# Substitutions in a minibinder against a Fictibacillus DUF1722 protein

The target is a DUF1722 domain-containing protein from Fictibacillus.

Target sequence: MKKQAQQLWTIQKYNVMAKGYAHYKEVQGLLREASAEEDFAAVIEKIQYFEQLKYEKKAVINTLEHIWGYFKKQAEVEEKEAFFAALEEYRKNGDDFSSKPPAAPVSALHKLLEKYPSSYLEKSAFLKENLADDKLLCQP

Starting binder sequence: NENEPDRELSGEELEVFLEMFKKTMARIRAAKAAGLPSPRESFRRFLRENGANPALRGLYFRLFRANAQ

Co-folded model of the target and the binder:
């Protein structure tokens, strides 16, 4: 089950991080030490448990900044300003706990991902779940 | 084959596996909490109910074996 644990982690890593940095560190440590089939089954079970938690505002901000790091060398000044303006609005006005990630800063990351594609980030459920909403808003 | 090495699953295959993983783990935990000798019965029922998905059968065997202790 090593491959399936790794596939699930690639999909869910930023969701888990956005629900608590300590949760992300726990799964990362479990994967580092895992060798037997029961170890990888425990990893999958832990990730599925963390998937059910609410997003925490501090953890979401940290996660958004982590993902921004993929773009910081490529992004134009206007794109940087747009992302950090959306992030600051979320910091001031966002809920401490939520069932959904914040639309505005995630939408800014979608625009960056469209312009600067990343096969790794395209697998992420944290980003992928909001793509359909962006499509509806952008259609003529 | 229960000894077959892991392979990368498609998105659809992975979704099916993860749902069945959740159900299997819930059955194993319930049996352990009830003091039943149930990993074998739960596994037999699971295979019967979910049919022969040959792409995922080896994974289900390994999941059962990993939790039979």
């Amino acid at each position: 089950m090593k491959k399936q644990a790794q596939q699930l982690w690639t999909i869910q890593k930023y969701n888990v991080m956005a629900k608590g940095y300590a949760h992300y560190k726990e799964v990362q440590g479990l994967l580092r030490e895992a060798s037997a089939e029961e170890d990888f089954a425990a990893v999958i079970e832990k990730i599925q448990y963390f998937e059910q938690l609410k997003y925490e505002k501090k953890a979401v901000i940290n996660t958004l900044e982590h993902i921004w790091g993929y773009f910081k060398k490529q992004a134009e000044v206007e794109e940087k300003e747009a992302f950090f303006a959306a992030l600051e609005e979320y910091r001031k006005n966002g809920d401490d706990f939520s069932s959904k990630p914040p639309a505005a800063p995630v939408s800014a990351l979608h625009k960056l991902l469209e312009k600067y594609p990343s096969s790794y980030l395209e697998k992420s459920a944290f980003l992928k779940e909001n793509l359909a909403d962006d499509k509806l808003l952008c259609q003529p | 084959n229960e000894n077959e090495p892991d392979r990368e699953l498609s998105g659809e295959e992975l979704e099916v596996f993860l749902e069945m993983f959740k159900k299997t783990m819930a059955r194993i935990r319930a049996a352990k909490a009830a003091g039943l000798p149930s990993p074998r019965e739960s596994f037999r029922r699971f295979l019967r109910e979910n049919g022969a998905n040959p792409a995922l059968r080896g994974l289900y065997f390994r999941l059962f074996r990993a939790n039979a202790q």

All structures and binding effects described here are inferred by computation, not observed in experiments.

1. The binder substitutions p.Leu14Thr and p.Phe21Leu are predicted to diminish binding sharply relative to the starting design. Both lie in helix 1, where Leu14 rests against target Gln4 and Phe21 covers target Ala41, Ile44 and Glu45. The variant has no reliable bound structure. Each replacement offers less nonpolar surface, a plausible cause, but their effects cannot be separated. The starting design remains the current lead.

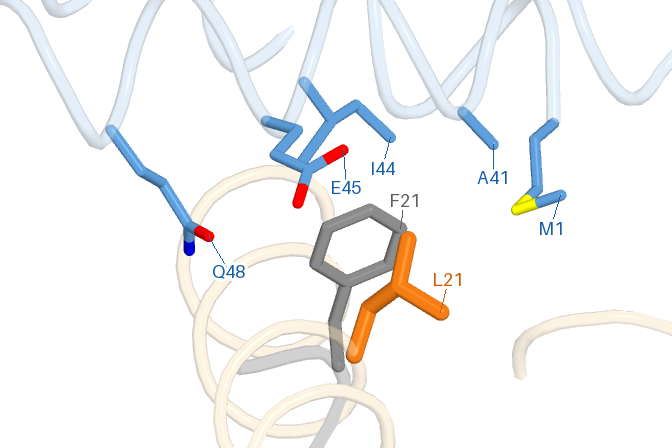
The p.Phe21Leu site near target Ala41, Ile44 and Glu45, with the variant overlaid on the earlier design's pose (old side chain gray, new one orange, target residues blue). Throughout, dashed lines are the polar contacts of just the one model drawn; the discussion ignores those that don't recur across predictions.

2. Pairing p.Phe21Leu with p.Arg29Glu is also predicted to diminish binding greatly. In the current lead, Arg29 of helix 1 forms a salt bridge with target Glu45, and glutamate would bring a like charge there. No dependable pose emerges to check this. Loss of the Phe21 ring, shared with variant 1, could explain both results.

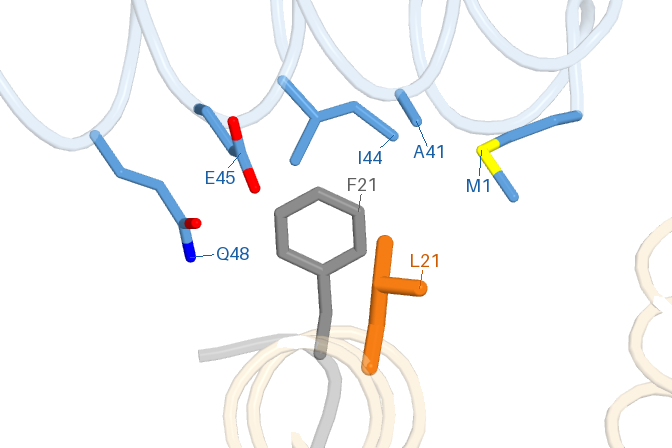
The p.Phe21Leu substitution beside target Ala41, Ile44 and Glu45.

3. With p.Phe17Tyr and p.Lys22Met, a large drop in binding is predicted. In helix 1, Phe17 lies against target Met1 and Gln4, while Lys22 only grazes target Gln48. The variant cannot be placed with confidence. Tyrosine may push a hydroxyl into a space without a hydrogen-bonding partner, although the loss of lysine's charge could also matter.

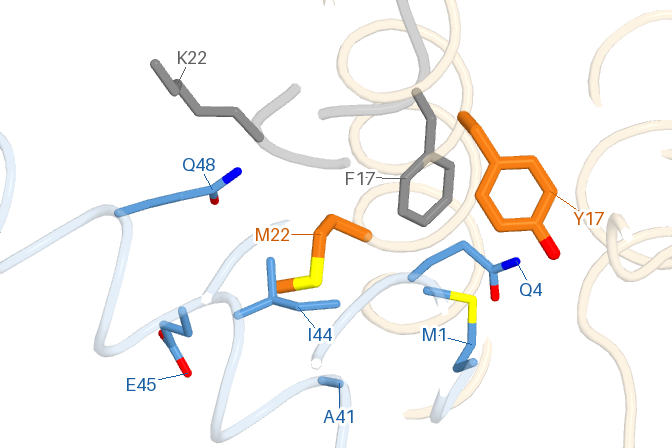
The p.Phe17Tyr and p.Lys22Met substitutions with target Met1, Gln4, Ile44 and Gln48.

4. The variant carrying p.Leu9Ile and p.Arg29Pro is predicted to diminish binding severely. Leu9, in the binder's N-terminal loop, touches target Gln4 and makes a backbone hydrogen bond to target Gln7. Isoleucine branches closer to the backbone and may disturb that arrangement. Proline cannot keep the salt bridge to target Glu45 and tends to break helices. With the pose uncertain, either explanation remains possible.

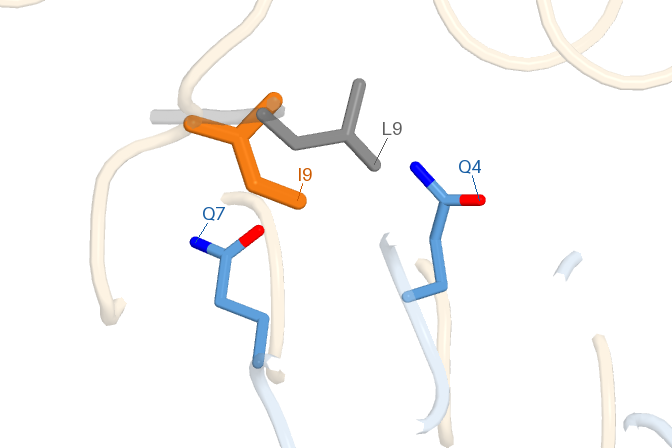
The p.Leu9Ile substitution beside target Gln4 and Gln7.

5. Together, p.Val16Ile and p.Leu63Met are predicted to boost binding. Position 16 in helix 1 makes no persistent target contact with either side chain. In helix 3, Met63 lies against target Met1, as Leu63 did, while binder Arg62 loses its packing against target Glu37 but keeps the salt bridge. Flexible methionine might fit more comfortably, or isoleucine might steady the binder, but the contacts do not explain the gain. This variant becomes the current lead.

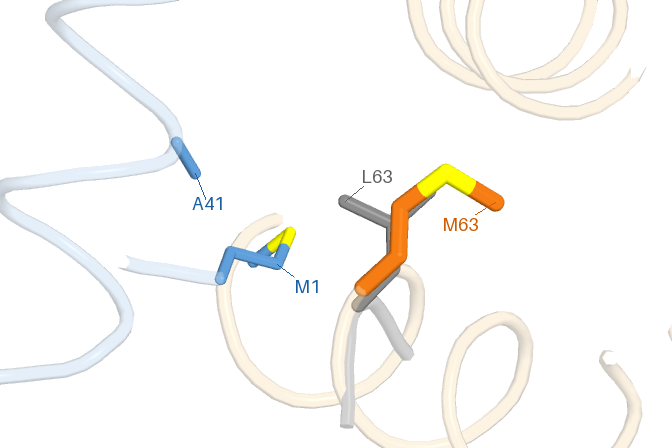
The p.Leu63Met substitution with target Met1 and Ala41.

6. Introducing p.Leu18Tyr and p.Ala66Glu is predicted to diminish binding steeply. In the current lead, Leu18 of helix 1 meets target Leu8 and hydrogen-bonds through its backbone to target Gln48. Ala66 of helix 3 sits against target Glu37 and Glu38. No trustworthy complex results. Tyrosine may be too bulky for the leucine site, and a new carboxylate would probably be repelled by the acidic pair.

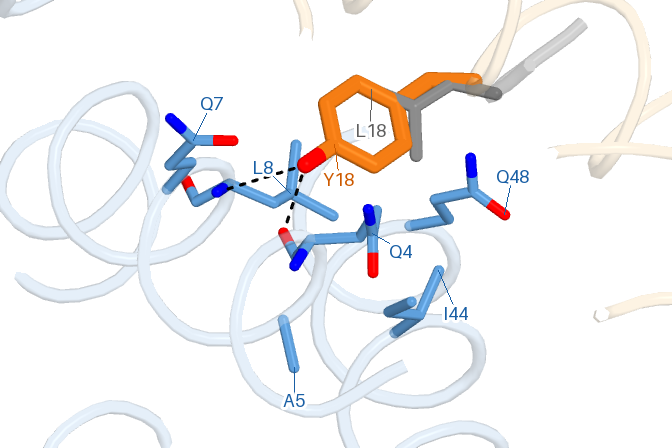
The p.Leu18Tyr substitution among target Gln4, Leu8, Ile44 and Gln48.

7. For p.Phe17Val with p.Leu59Tyr, the prediction is much diminished binding. Phe17 and the helix 3 residue Leu59 both press on target Gln4, and Phe17 also reaches target Met1. The variant's placement is unresolved. Shrinking one side chain while enlarging the other apparently fails to rebuild the surface that receives this end of the target helix.

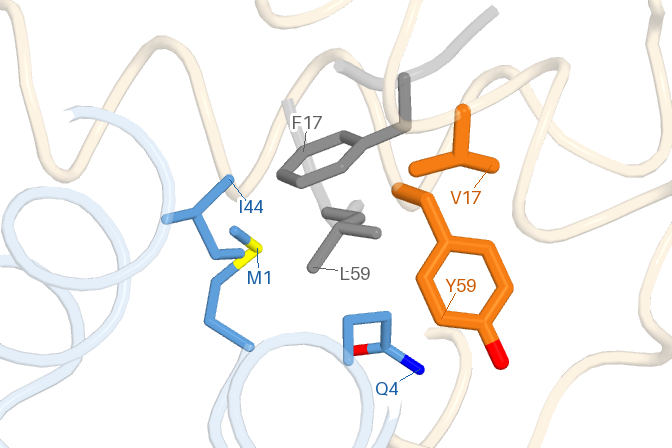
The p.Phe17Val and p.Leu59Tyr substitutions around target Met1, Gln4 and Ile44.

8. A boost in binding is predicted for p.Lys22Arg with p.Asn67Val. Arg22 rests on target Gln48, as Lys22 does in the preceding lead, and Val67 in helix 3 only brushes target Ala41, as asparagine did. Arginine offers a broader charged end group, and valine is a more nonpolar neighbor for alanine, but the similar contacts leave the cause unclear. Both substitutions join those of variant 5 in the current lead.

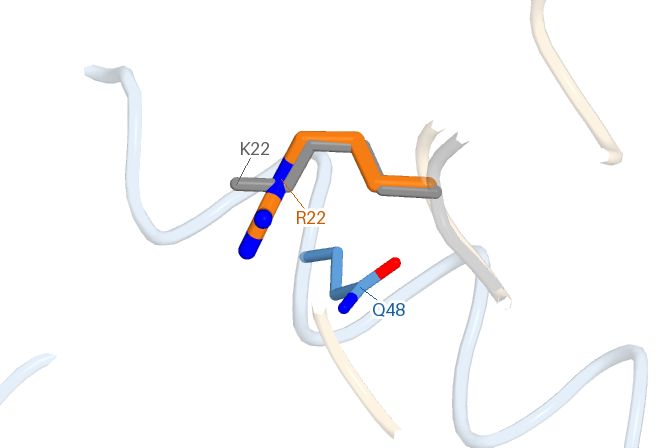
The p.Lys22Arg substitution beside target Gln48.

9. The loop substitutions p.Asp6Gln and p.Arg7Tyr are predicted to diminish binding. Asp6 hydrogen-bonds to the backbone of target Met1, Lys2 and Lys3, and also to target Gln4. Gln6 loses these bonds and merely skims the lysines, whereas Tyr7 keeps the backbone bond that Arg7 made to target Gln4. The contacts point toward position 6: a short, negative side chain suits the exposed backbone NH groups at the start of a helix.

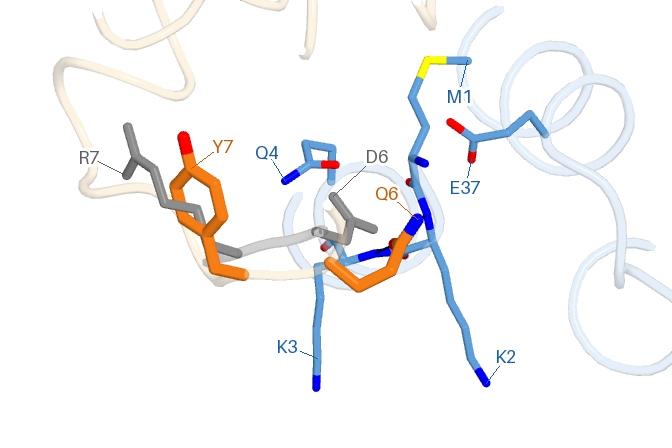
The p.Asp6Gln and p.Arg7Tyr substitutions with target Met1, Lys2, Lys3, Gln4 and Glu37.

10. Combining p.Leu9Tyr with p.Met63Ile is predicted to diminish binding heavily. The current lead sets Leu9 against target Gln4 and Met63 against target Met1, but the variant finds no convincing pose. A large ring could crowd the loop's approach to target Gln7. Isoleucine, branched near the backbone, might also fit position 63 less well than leucine or methionine.

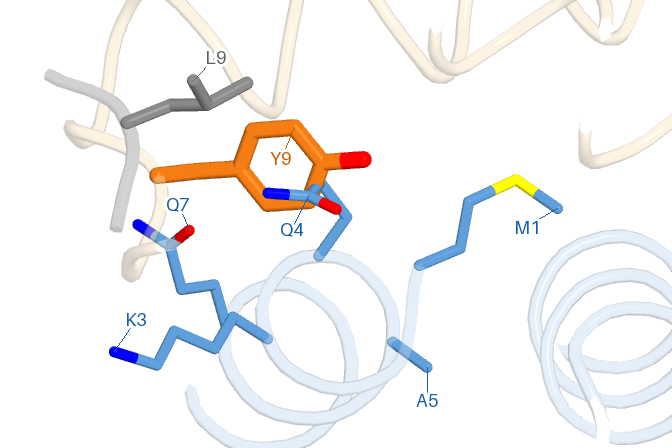
The p.Leu9Tyr site near target Gln4 and Gln7, with the variant overlaid on the earlier design's pose.

11. With p.Arg22Lys and p.Arg29Gln, predicted binding is essentially unchanged. Lys22 retains the contact with target Gln48, while Gln29 gives up the salt bridge to target Glu45 and scarcely reaches it. Unless the effects cancel, neither arginine is essential. The salt bridge may be worth little because water competes for exposed charges. The current lead is retained.

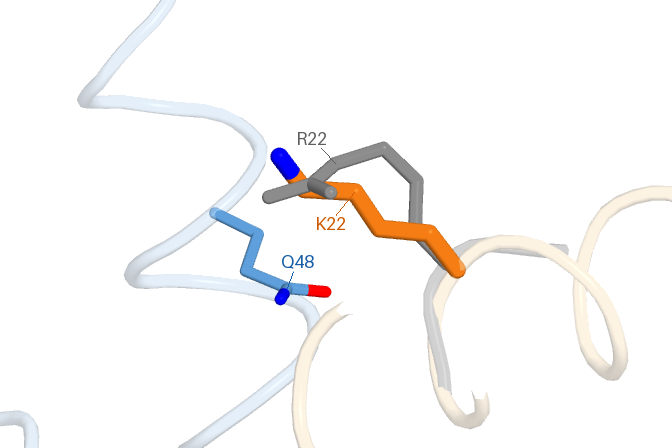
The p.Arg22Lys substitution beside target Gln48.

12. The pair p.Glu8Lys and p.Arg22Ala is predicted to diminish binding drastically. In the current lead, Glu8 in the loop leans on target Gln7 and Arg22 on target Gln48. The variant yields no credible bound arrangement. Lysine brings positive charge toward the target's lysine-bearing N terminus, and alanine is probably too short to reach Gln48; either could contribute.

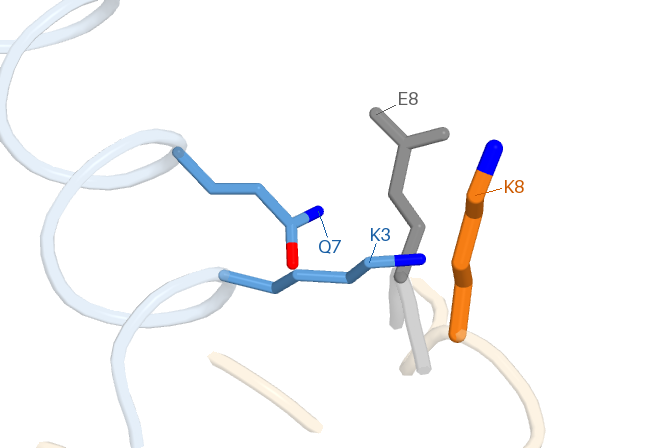
The p.Glu8Lys site near target Lys3 and Gln7, with the variant overlaid on the earlier design's pose.

13. Making p.Met63Leu and p.Val67Ala leaves predicted binding about level. Leu63 still meets target Met1, Ala67 drops the faint contact with target Ala41, and binder Asp6 loses its hydrogen bond to target Gln4. The result suggests that neither Met63 nor Val67 is required, which cautions against crediting them alone for the earlier gains. The current lead stands.

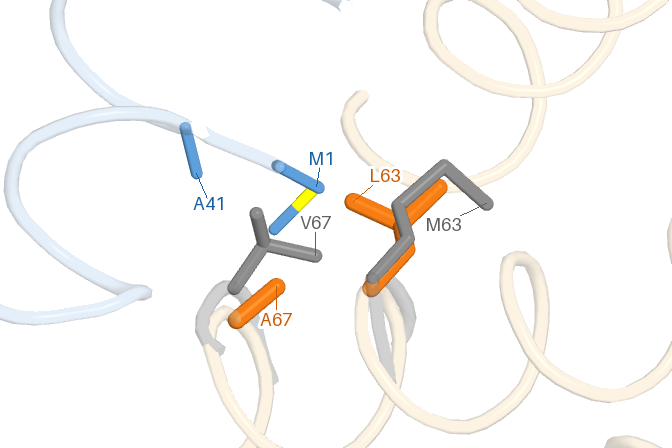
The p.Met63Leu and p.Val67Ala substitutions with target Met1 and Ala41.

14. A major loss of binding is predicted from p.Leu18Ser with p.Gln69Tyr. Ser18 loses the packing on target Leu8 and the backbone bond to target Gln48, which it now hardly contacts. At the binder's C terminus, Tyr69 gives up a marginal contact with target Glu38. The binder shifts, Asp6 loses its bonds to target Lys3 and Gln4, and Leu14 leaves target Gln4. These changes suggest that a nonpolar side chain at 18 helps hold the whole binder in register.

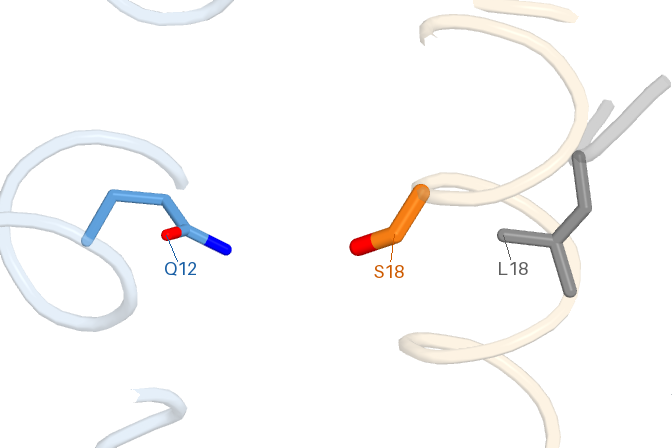
The p.Leu18Ser site near target Gln12, with the earlier binder overlaid on the new pose.

15. In helix 3, p.Leu59Val and p.Arg62Val are predicted to diminish binding greatly. Val59 no longer holds target Gln4, and Val62 exchanges the salt bridge to target Glu37 for contact with target Met1. Binder Phe21 also gains Met1, but Met63 loses it, Ala66 leaves target Glu37, and Asp6 loses its bond to target Gln4. The short, branched valines appear unable to keep this helix properly seated.

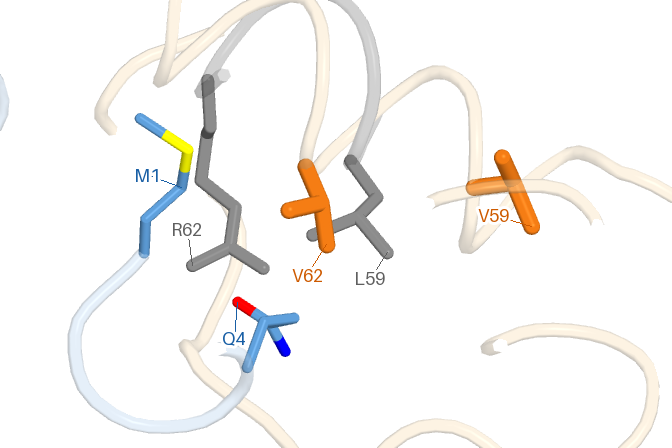
The p.Arg62Val and p.Leu59Val sites near target Met1 and Gln4, with the earlier binder overlaid on the new pose.

16. Little change in binding is predicted for p.Leu18Ile with p.Arg29Met. Ile18 preserves both the packing on target Leu8 and the backbone bond to target Gln48, suggesting that an aliphatic side chain of leucine's size suffices. Met29 makes no lasting target contact, and binder Arg22 slips off target Gln48. As in variant 11, the salt bridge to target Glu45 seems dispensable. The current lead is kept.

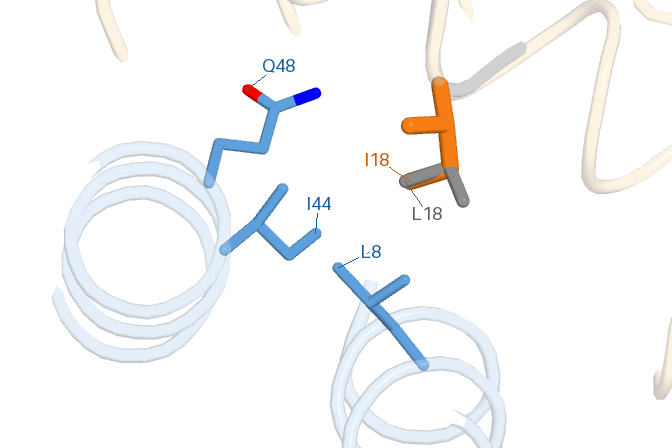
The p.Leu18Ile substitution among target Leu8, Ile44 and Gln48.

17. The substitutions p.Arg7Asn and p.Leu59Gln are predicted to diminish binding. Asn7 keeps the backbone bond to target Gln4, but polar Gln59 loses leucine's contact with that residue. Binder Asp6 also loses its bond to Gln4 and moves near the like-charged target Glu37, against which Arg62 now packs. Lost nonpolar support at 59 is a plausible cause, though an effect of position 7 cannot be excluded.

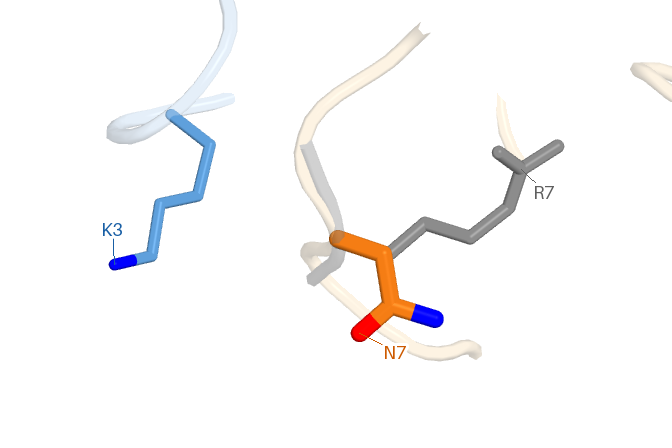
The p.Arg7Asn substitution beside target Lys3.

18. Binding is predicted to diminish sharply with p.Leu9Ile and p.Phe21Ile. Leu9 in the current lead lies on target Gln4, and Phe21 spans target Ala41, Ile44 and Glu45. The variant has no well-defined pose. Like leucine, isoleucine probably cannot replace the broad face of the ring at 21. However, p.Leu9Ile also appears in variant 4 and may contribute to both losses.

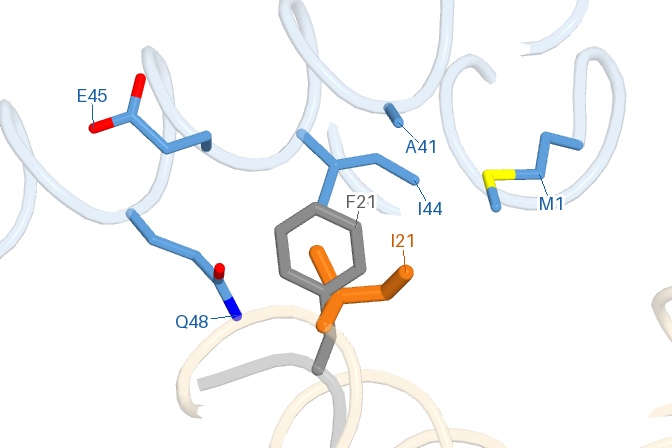
The p.Phe21Ile substitution beside target Ala41, Ile44 and Glu45.

19. Together, p.Glu8Gly and p.Leu59His are predicted to diminish binding. Gly8 trades packing on target Gln7 for glancing contacts with target Lys3, Gln4 and Gln7, while His59 only skims Gln4. Binder Phe21 gains contact with target Met1 and Arg62 packs against target Glu37, but Asp6 again approaches that glutamate's like charge. A more flexible loop and a poorer fit at 59 could both weaken the modelled interface.

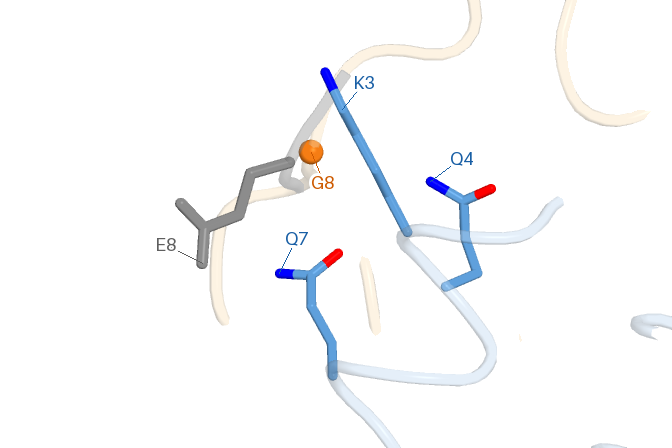
The p.Glu8Gly substitution with target Lys3, Gln4 and Gln7.

The best design is variant 8, which carries p.Val16Ile, p.Lys22Arg, p.Leu63Met and p.Asn67Val. Its interface is modelled with confidence, and it is predicted to bind far better than the starting design.

Final binder sequence: NENEPDRELSGEELEIFLEMFRKTMARIRAAKAAGLPSPRESFRRFLRENGANPALRGLYFRMFRAVAQ

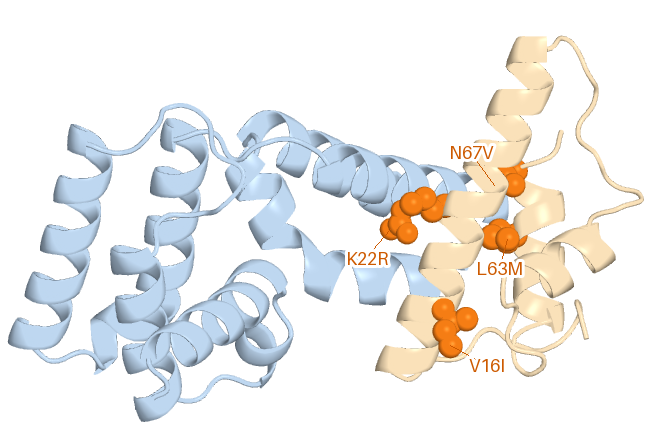
The whole final complex, with the target pale blue, the binder pale orange and the side chains that differ from the start as orange spheres.

Because every variant changes a pair of residues, preferences at single positions are inferences. At the target's N terminus, the predictions favor a binder with Asp6 bonding to the backbone of Met1, Lys2 and Lys3, glutamate at 8 against Gln7, and loop backbone bonds from positions 7 and 9 to Gln4 and Gln7. They favor surrounding target Met1 and Gln4 with closely fitted nonpolar side chains: leucine at 9, 14 and 59, phenylalanine at 17, and methionine or leucine at 63.

Across the target's helices, the predictions favor phenylalanine at binder position 21 over Ala41, Ile44 and Glu45, leucine or isoleucine at 18 against Leu8, and arginine or lysine at 22 beside Gln48. Target Glu37 is best met by a salt bridge from Arg62 and a small, uncharged residue at 66. Position 29 appears to accept glutamine or methionine, and position 67 alanine.

The predictions argue against removing the ring at 21, putting tyrosine at 9, 17, 18 or 59, or using small or polar replacements at 18 and 59. They also disfavor proline within helix 1, added negative charge facing the target's glutamates, and lysine at binder position 8 near the target's N terminus.